The target is a tetratricopeptide repeat protein from Actinomycetes, or possibly one domain of it. Its site runs across several helices and their adjoining loops, offering tyrosines at one end, polar side chains in the middle, and prolines and histidines at the other end.

Target sequence: TRSYLAYWRGQAGDAAGAAAAFEQLLTDRVRVQGEDHPDTLNTRSQLAYWRGQAGDAAGAAAAYEQLLTDQVRVQGEDHPDTLNTRSQLAYWRGQAGDAAGAAAAYEQLLPDQVRVQGEDHPHTLTTRRQLAYWREKARETPRA

The binder is a nanobody of 112 residues, numbered sequentially along the chain rather than by an antibody scheme.

Starting sequence: EVQLVESGGGLVQAGGSLRLSCVASGIPISGHELAWYRQPPGNERDWVATIIGDETFYADSVKGRFTVSRDNAKNTLYLQMNSLEPEDTATYYCWDYMLRIWGQGTLVTVSS

The two are predicted to dock like this:
Amino acid sequence: TRSYLAYWRGQAGDAAGAAAAFEQLLTDRVRVQGEDHPDTLNTRSQLAYWRGQAGDAAGAAAAYEQLLTDQVRVQGEDHPDTLNTRSQLAYWRGQAGDAAGAAAAYEQLLPDQVRVQGEDHPHTLTTRRQLAYWREKARETPRA
Amino acid sequence: EVQLVESGGGLVQAGGSLRLSCVASGIPISGHELAWYRQPPGNERDWVATIIGDETFYADSVKGRFTVSRDNAKNTLYLQMNSLEPEDTATYYCWDYMLRIWGQGTLVTVSS
Repeated sequence: TRSYLAYWRGQAGDAAGAAAAFEQLLTDRVRVQGEDHPDTLNTRSQLAYWRGQAGDAAGAAAAYEQLLTDQVRVQGEDHPDTLNTRSQLAYWRGQAGDAAGAAAAYEQLLPDQVRVQGEDHPHTLTTRRQLAYWREKARETPRA
Repeated sequence: EVQLVESGGGLVQAGGSLRLSCVASGIPISGHELAWYRQPPGNERDWVATIIGDETFYADSVKGRFTVSRDNAKNTLYLQMNSLEPEDTATYYCWDYMLRIWGQGTLVTVSS
């Protein structure tokens, strides 16, 4: 229930409170289950998400980048949780102001999602929409 | 603690049907993005079906044969599997995207 309560605290608009609760849960899960356990990795994903929602987009992107390295090692490149982390990383790079970087990351992710999950998977569909969005945002950002 | 528990797996002859259940405990699942994945012996987990709100999504390999549904009052996700084929043999897992949790899996074996 701690994970559920933290999640709903964030959904109710308290992103900083959700991040703090997930941080405490993460400490316990590392101690009890270890750093590589799927529950521990999923808690890192939740923590990164809510830190971003609390206003730290660059910090969220950095956390997802580190999580991705570990998920590739532990779970493999094609695992659904690994693909989700790539999507989150792309999103938070965009939110941190790197629209071109977000578009490039979604562009690389899309063919992998099509291969592994299929064209009709809702996350594949979301990636198509995100790619179009961030490509447009990148065009709106002049060099000068 | 929050858990997803799958049940309803078993041995079934080709052409048969099974209904899988995934009961959530410790949380309501109303409004969550929920999915079924399956892992055939010696292979990676493959996406099967997803439900988000009232919308359902299916892998090409199961379209027309499988139906995902949710009963919020029973806090349960279902997968109705019809016209089963030996290639459907796998451990079936439920997954909650919002909480980033997986169930423990239920084995389905389809014999020819």

At the outset, the binder's CDR1 and CDR3 meet target Y4 and Y7, and CDR3 also hydrogen-bonds to the polar middle. CDR2, the framework and parts of both other loops gather around target D120 to H123. Every structure here is predicted, and every effect comes from comparing modelled interfaces, with nothing measured. Each variant is made from the best design so far, called the baseline, and edits always refer to binder residues.

## Variant 1: three loops

G26→Y, T50→W and W95→D change all three CDRs. G26 grazes target T1 and Y4, T50 rests on target P122, and W95 lies against target H123. Under this variant, interaction with the target is predicted to be strongly disfavoured, and no reliable binding arrangement emerges. Tryptophan may crowd P122, or aspartate may be repelled by target D81, but the edits cannot be separated.

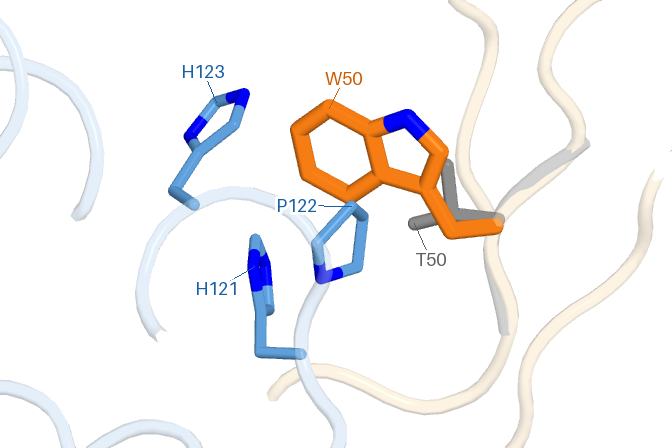
T50→W is overlaid on the earlier pose beside target H121, P122 and H123, with the old side chain gray, the new one orange and target residues blue. Throughout, dashed lines are the polar contacts of just the one model drawn; the description keeps to bonds found in a majority of the models.

## Variant 2: position 97

Y97→R replaces a CDR3 tyrosine that hydrogen-bonds to target N84 and lies against both N84 and H123. For this variant, predicted binding deteriorates sharply, and the complex cannot be modelled with confidence. Arginine can donate hydrogen bonds, but its flexible, charged side chain is probably a poor substitute for a rigid ring that combines packing with a well-placed hydroxyl.

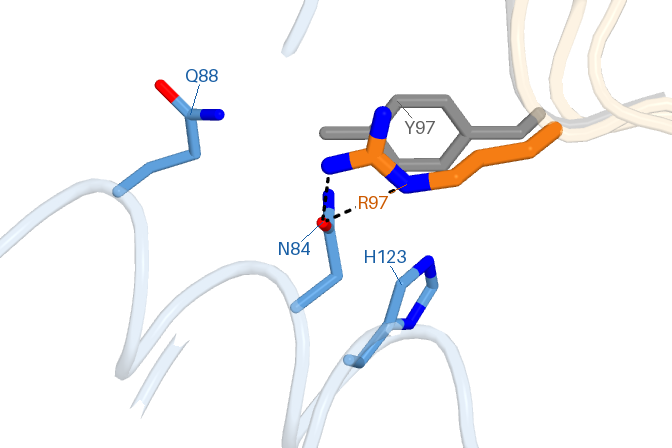
Y97→R is shown with target N84, Q88 and H123.

## Variant 3: positions 58, 99 and 100

Y58→R in CDR2 accompanies L99→F and R100→S in CDR3. Y58 only brushes target D120, L99 rests on target Y7, and R100 hydrogen-bonds to target S45 and, through its backbone, N42. Under these edits, predicted affinity goes up, and all three enter the baseline.

F99 covers both target Y4 and Y7 and makes a backbone hydrogen bond to N42, while R58 has no lasting contact and S100 only faint ones. Binder Y37 and W95 gain hydrogen bonds to target Q117 and D81 respectively, and binder F57 leaves target L125. An aromatic ring against two tyrosines is a plausible source of the gain, though no edit is isolated.

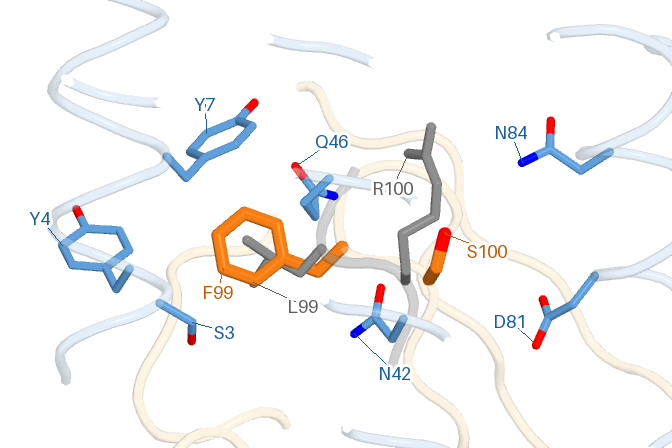
L99→F and R100→S are shown with target Y4, Y7, N42 and D81.

## Variant 4: positions 98 and 100

M98→L and S100→E both fall in CDR3. The backbone of M98 hydrogen-bonds to target Q46, and S100 skims target N42, D81 and N84. The predicted consequence is that binding worsens greatly, with no dependable pose. Glutamate would bring negative charge close to D81, which may be unfavourable, but leucine could also contribute.

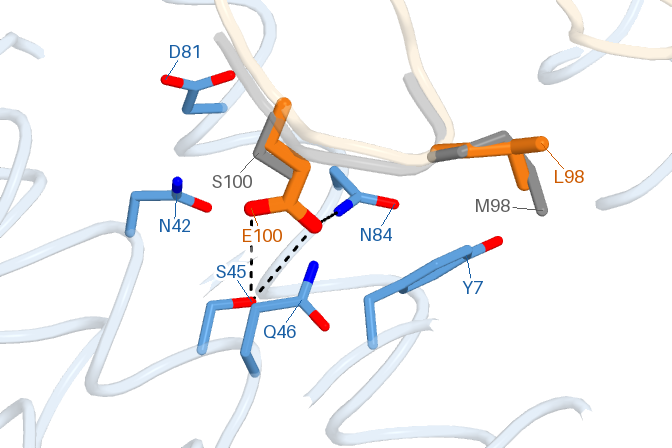
S100→E and M98→L are shown with target Y7, N42, Q46 and D81.

## Variant 5: positions 28, 97 and 98

P28→I in CDR1 joins Y97→S and M98→L. P28 sits against target Y4, Y97 engages target N84 and H123, and M98 holds the backbone bond to target Q46. The modelled grip loosens drastically, leaving the binder's placement uncertain. Serine keeps a hydroxyl but lacks the ring's reach and surface. That reading agrees with variant 2, although the other edits may share the blame.

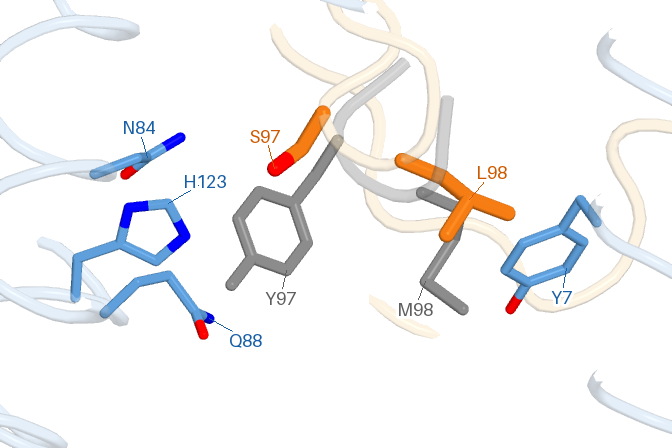
M98→L and Y97→S are shown with target Y7, N84, Q88 and H123.

## Variant 6: positions 32, 57 and 98

H32→V, F57→Y and M98→L again span the three CDRs. H32 grazes target Y7, F57 lies on target P122, and M98 bonds to target Q46 through its backbone. In a word, the prediction is neutral, and the baseline stands.

V32 makes no steady contact, Y57 reaches target L125 as well as P122, and L98 keeps the Q46 bond while resting on Y7. Binder S100 gains a hydrogen bond to target D81, while binder W102 loses one to D81 and binder Y37 loses one to target Q117. Leucine is tolerated here, which shifts suspicion in variants 4 and 5 toward its companions.

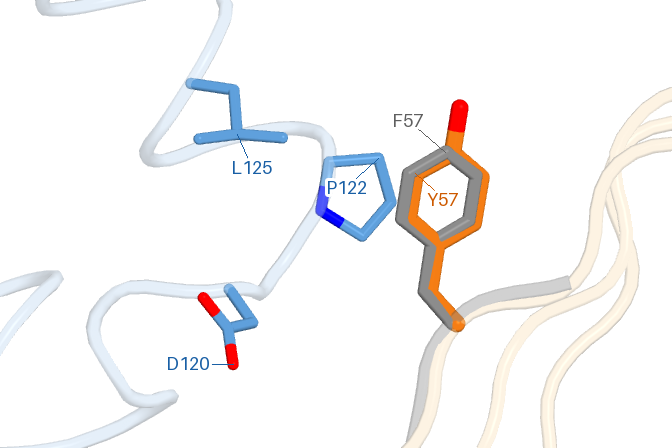
F57→Y is shown with target D120, P122 and L125.

## Variant 7: positions 33, 95 and 99

E33→V in CDR1 comes with W95→F and F99→Y. E33 hydrogen-bonds to target H123, W95 lies against H123 and bonds to target D81, and F99 covers target Y4 and Y7. Interaction with the target is expected to be heavily disfavoured, and no convincing complex is found. Neither valine nor phenylalanine has a side chain that can hydrogen-bond as before, which may matter, but the cause remains unresolved.

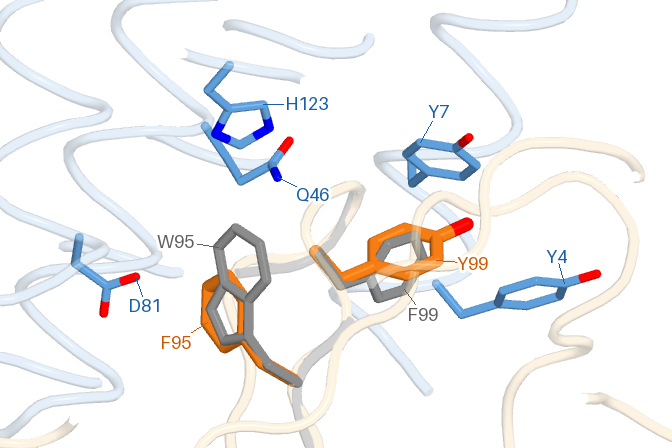
F99→Y and W95→F are overlaid on the earlier pose beside target Y4, Y7, D81 and H123.

## Variant 8: positions 50, 99 and 100

T50→L is combined with two reversions, F99→L and S100→R. T50 touches target P122, F99 spans target Y4 and Y7, and S100 lies loosely near target N42, D81 and N84. Predicted binding deteriorates severely, and the pose becomes unreliable. Because L99 and R100 coexist in the starting complex, suspicion falls on L50, which may be too bulky beside P122.

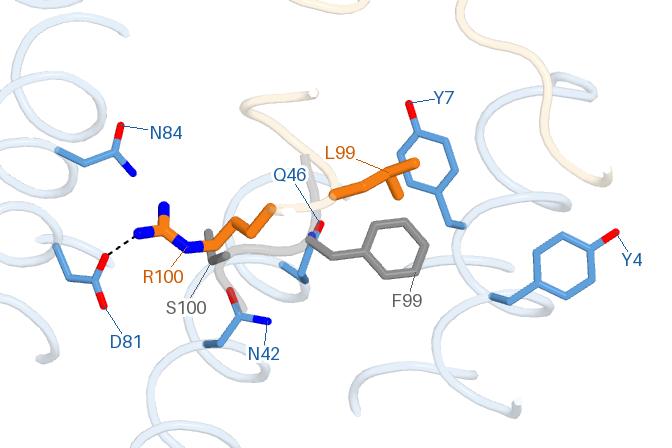
F99→L and S100→R are shown with target Y4, Y7, N42 and D81.

## Variant 9: positions 57 and 99

F57→R and F99→Y alter the ring on target P122 and the ring on target Y4 and Y7. Under this pair, computed affinity goes down. R57 touches both P122 and target L125, while Y99 keeps Y7 but loses Y4 and the backbone bond to target N42. The added hydroxyl may displace the ring, or arginine may suit the nonpolar patch poorly.

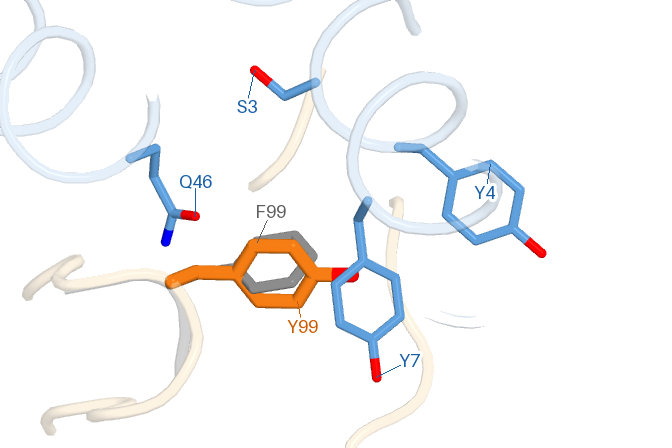
F99→Y is shown with target S3, Y4, Y7 and Q46.

## Variant 10: position 33

E33→Y replaces the glutamate that both touches and hydrogen-bonds to target H123. The modelled consequence is that binding worsens markedly, with no trustworthy placement of the binder. A carboxylate is a natural partner for histidine. Since small valine also appears in a much weaker variant, losing that partnership is a likelier common explanation than bulk alone.

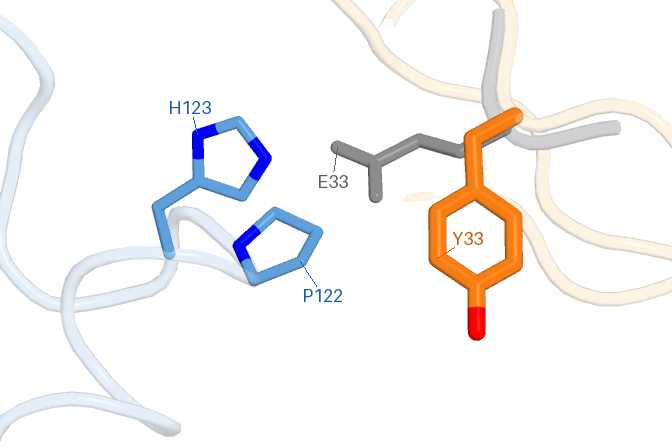
E33→Y is shown with target P122 and H123.

## Variant 11: position 98

M98→N puts a short polar side chain on the CDR3 residue whose backbone bonds to target Q46. The predicted grip tightens, and N98 is carried into the baseline. The same backbone bond remains and no new contact appears, so the contacts do not explain the gain. Asparagine might favour the loop's bound shape.

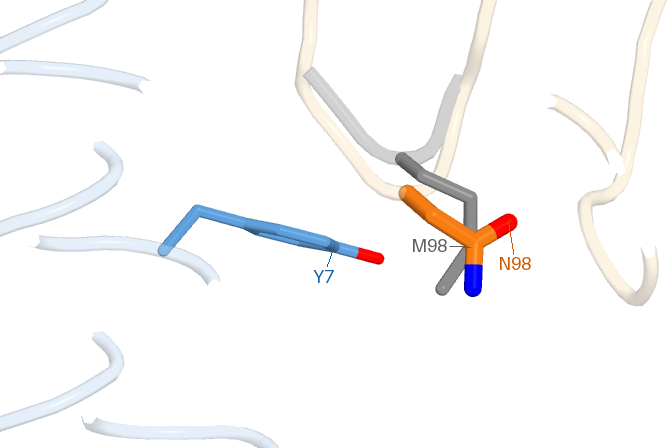
M98→N is shown beside target Y7.

## Variant 12: position 27

I27→L moves the branch point of a CDR1 side chain that rests on target Y4 and Y7. Summed up in a word, the computed effect is neutral, so I27 stays. Leucine keeps Y4 and gives up Y7, suggesting that this edge of the interface accepts some variation in hydrophobic shape.

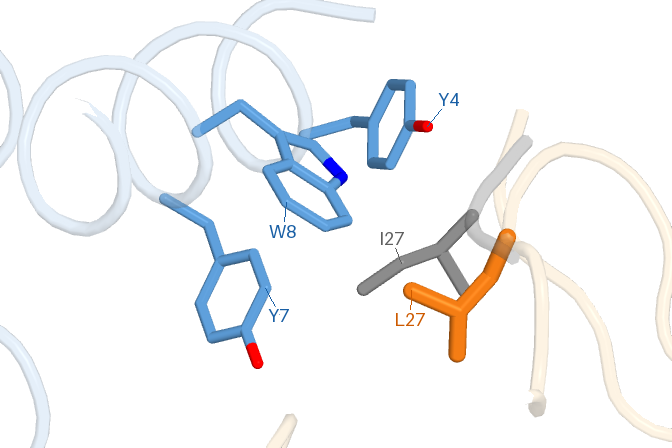
I27→L is shown with target Y4, Y7 and W8.

## Variant 13: positions 28 and 50

P28→S and T50→G shrink the residues that meet target Y4 and P122 respectively. Under this variant, interaction with the target is predicted to be disfavoured.

The backbone of S28 bonds to target Q11, and G50 has no stable contact. Binder V2 and I101 reach target Y7 and binder F99 reaches Q11, but I27, N98 and F99 lose their respective contacts with target Y4, Q46 and S3. The binder seems to shift, and its new contacts apparently do not repay those lost.

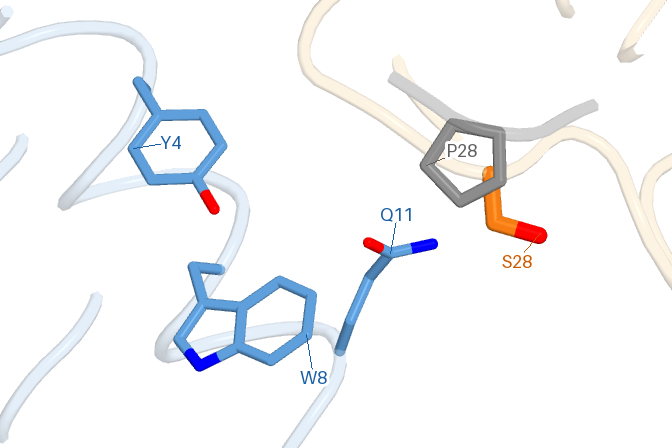
P28→S is shown with target Y4, W8 and Q11.

## Variant 14: position 57

F57→W enlarges the CDR2 ring lying on target P122. According to the model, binding probably deteriorates. W57 still touches the proline, but binder I52 no longer does. The larger ring may push its neighbour away, whereas the smaller tyrosine is tolerated in variant 6.

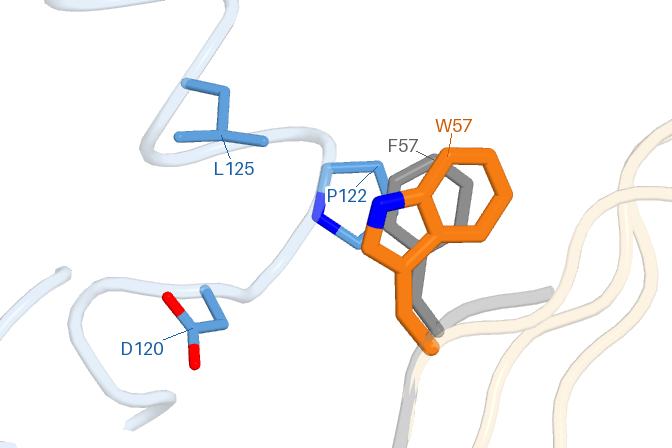
F57→W is shown with target D120, P122 and L125.

## Variant 15: positions 52, 57 and 100

I52→L and F57→I reshape two contacts with target P122, while S100→I changes a residue whose backbone now bonds to target N42. Predicted affinity goes down steeply, and no credible pose remains. The fit around the proline may be spoiled, or isoleucine may sit badly among the polar residues facing position 100.

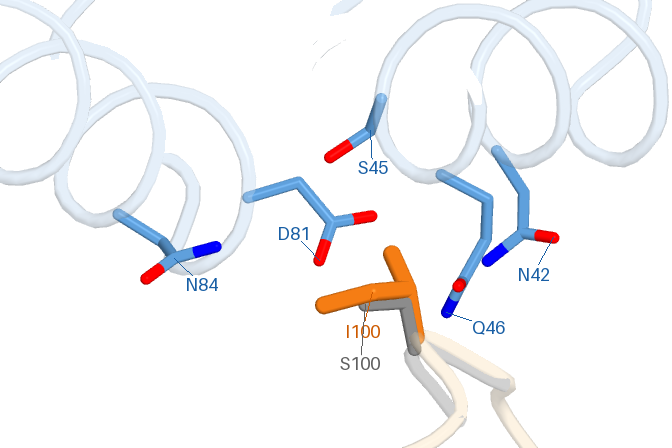
S100→I is overlaid on the earlier pose beside target N42, S45, Q46 and D81.

## Variant 16: positions 95 and 100

W95→H and S100→R change the ring against target H123 and the serine whose backbone bonds to target N42. The predicted consequence is that binding improves, and both edits join the baseline.

H95 only grazes target D81. R100 keeps the N42 bond, adds one to target S45, and lies along S45 and Q46. Binder Y37 and N98 lose their bonds to target Q117 and Q46 respectively. Arginine's reach plausibly suits this polar surface, although histidine may share the credit. The result also suggests that serine was not the source of the gain in variant 3.

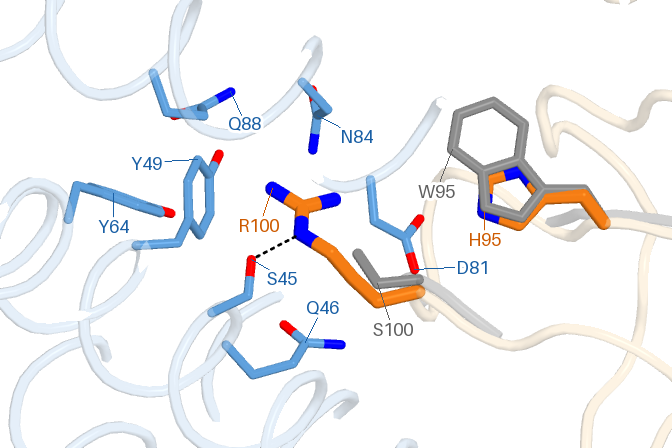
S100→R and W95→H are shown with target S45, Q46, D81 and N84.

## Variant 17: positions 26, 57 and 100

G26→F, F57→W and R100→Y introduce three large rings. G26 brushes target Y4, F57 rests on target P122, and R100 engages target N42, S45 and Q46. The modelled grip loosens greatly, and the baseline is kept.

F26 still hardly meets Y4, and Y100 touches the same three residues but lacks the S45 hydrogen bond. W57 stays on P122 while binder I52 again loses it, and binder H32 leaves target Y7. Tryptophan probably repeats its earlier cost, and the other edits may add to it.

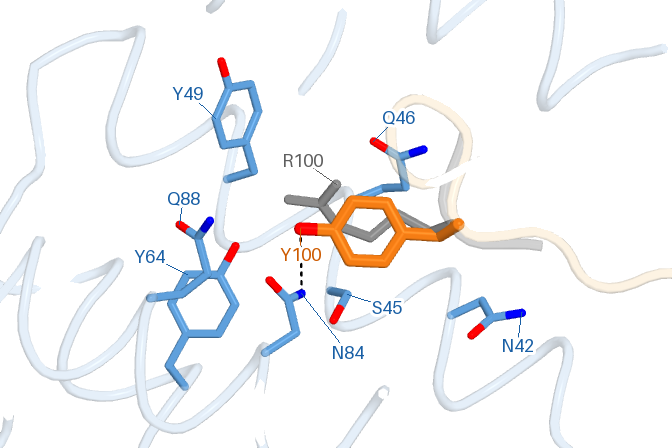
R100→Y is shown with target N42, S45, Q46 and Y49.

## What the target asks of a binder

The best design is variant 16, which carries Y58→R, W95→H, M98→N and L99→F, with R100 restored. Its interface is modelled with confidence, and its predicted binding is far better than that of the starting design.

Final sequence: EVQLVESGGGLVQAGGSLRLSCVASGIPISGHELAWYRQPPGNERDWVATIIGDETFRADSVKGRFTVSRDNAKNTLYLQMNSLEPEDTATYYCHDYNFRIWGQGTLVTVSS

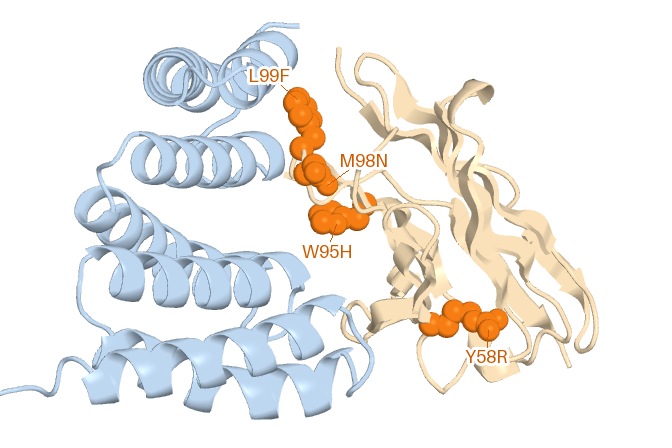
The final complex is shown with the target pale blue, the binder pale orange and side chains that differ from the start as orange spheres.

The predictions favour binder E33 and Y97 around target H123, with the tyrosine also hydrogen-bonding to target N84 and Q88. The lone substitution tried at each is very costly. Target P122 appears to want the close, moderately sized packing of binder T50, I52 and F57, supported by framework W47.

At target Y4 and Y7, the predictions favour binder F99, flanked by P28 and an aliphatic residue at 27. Asparagine is preferred to methionine at 98. Facing target N42, S45 and Q46, a long hydrogen-bond donor such as R100 looks suitable. H95 and R58 arrive in favourable combinations, but their separate value is unknown.

The clearest things to avoid are arginine at 97, tyrosine at 33 and tryptophan at 57. Grouped edits also caution against resizing T50, placing tyrosine at 99, or bringing acidic side chains near target D81.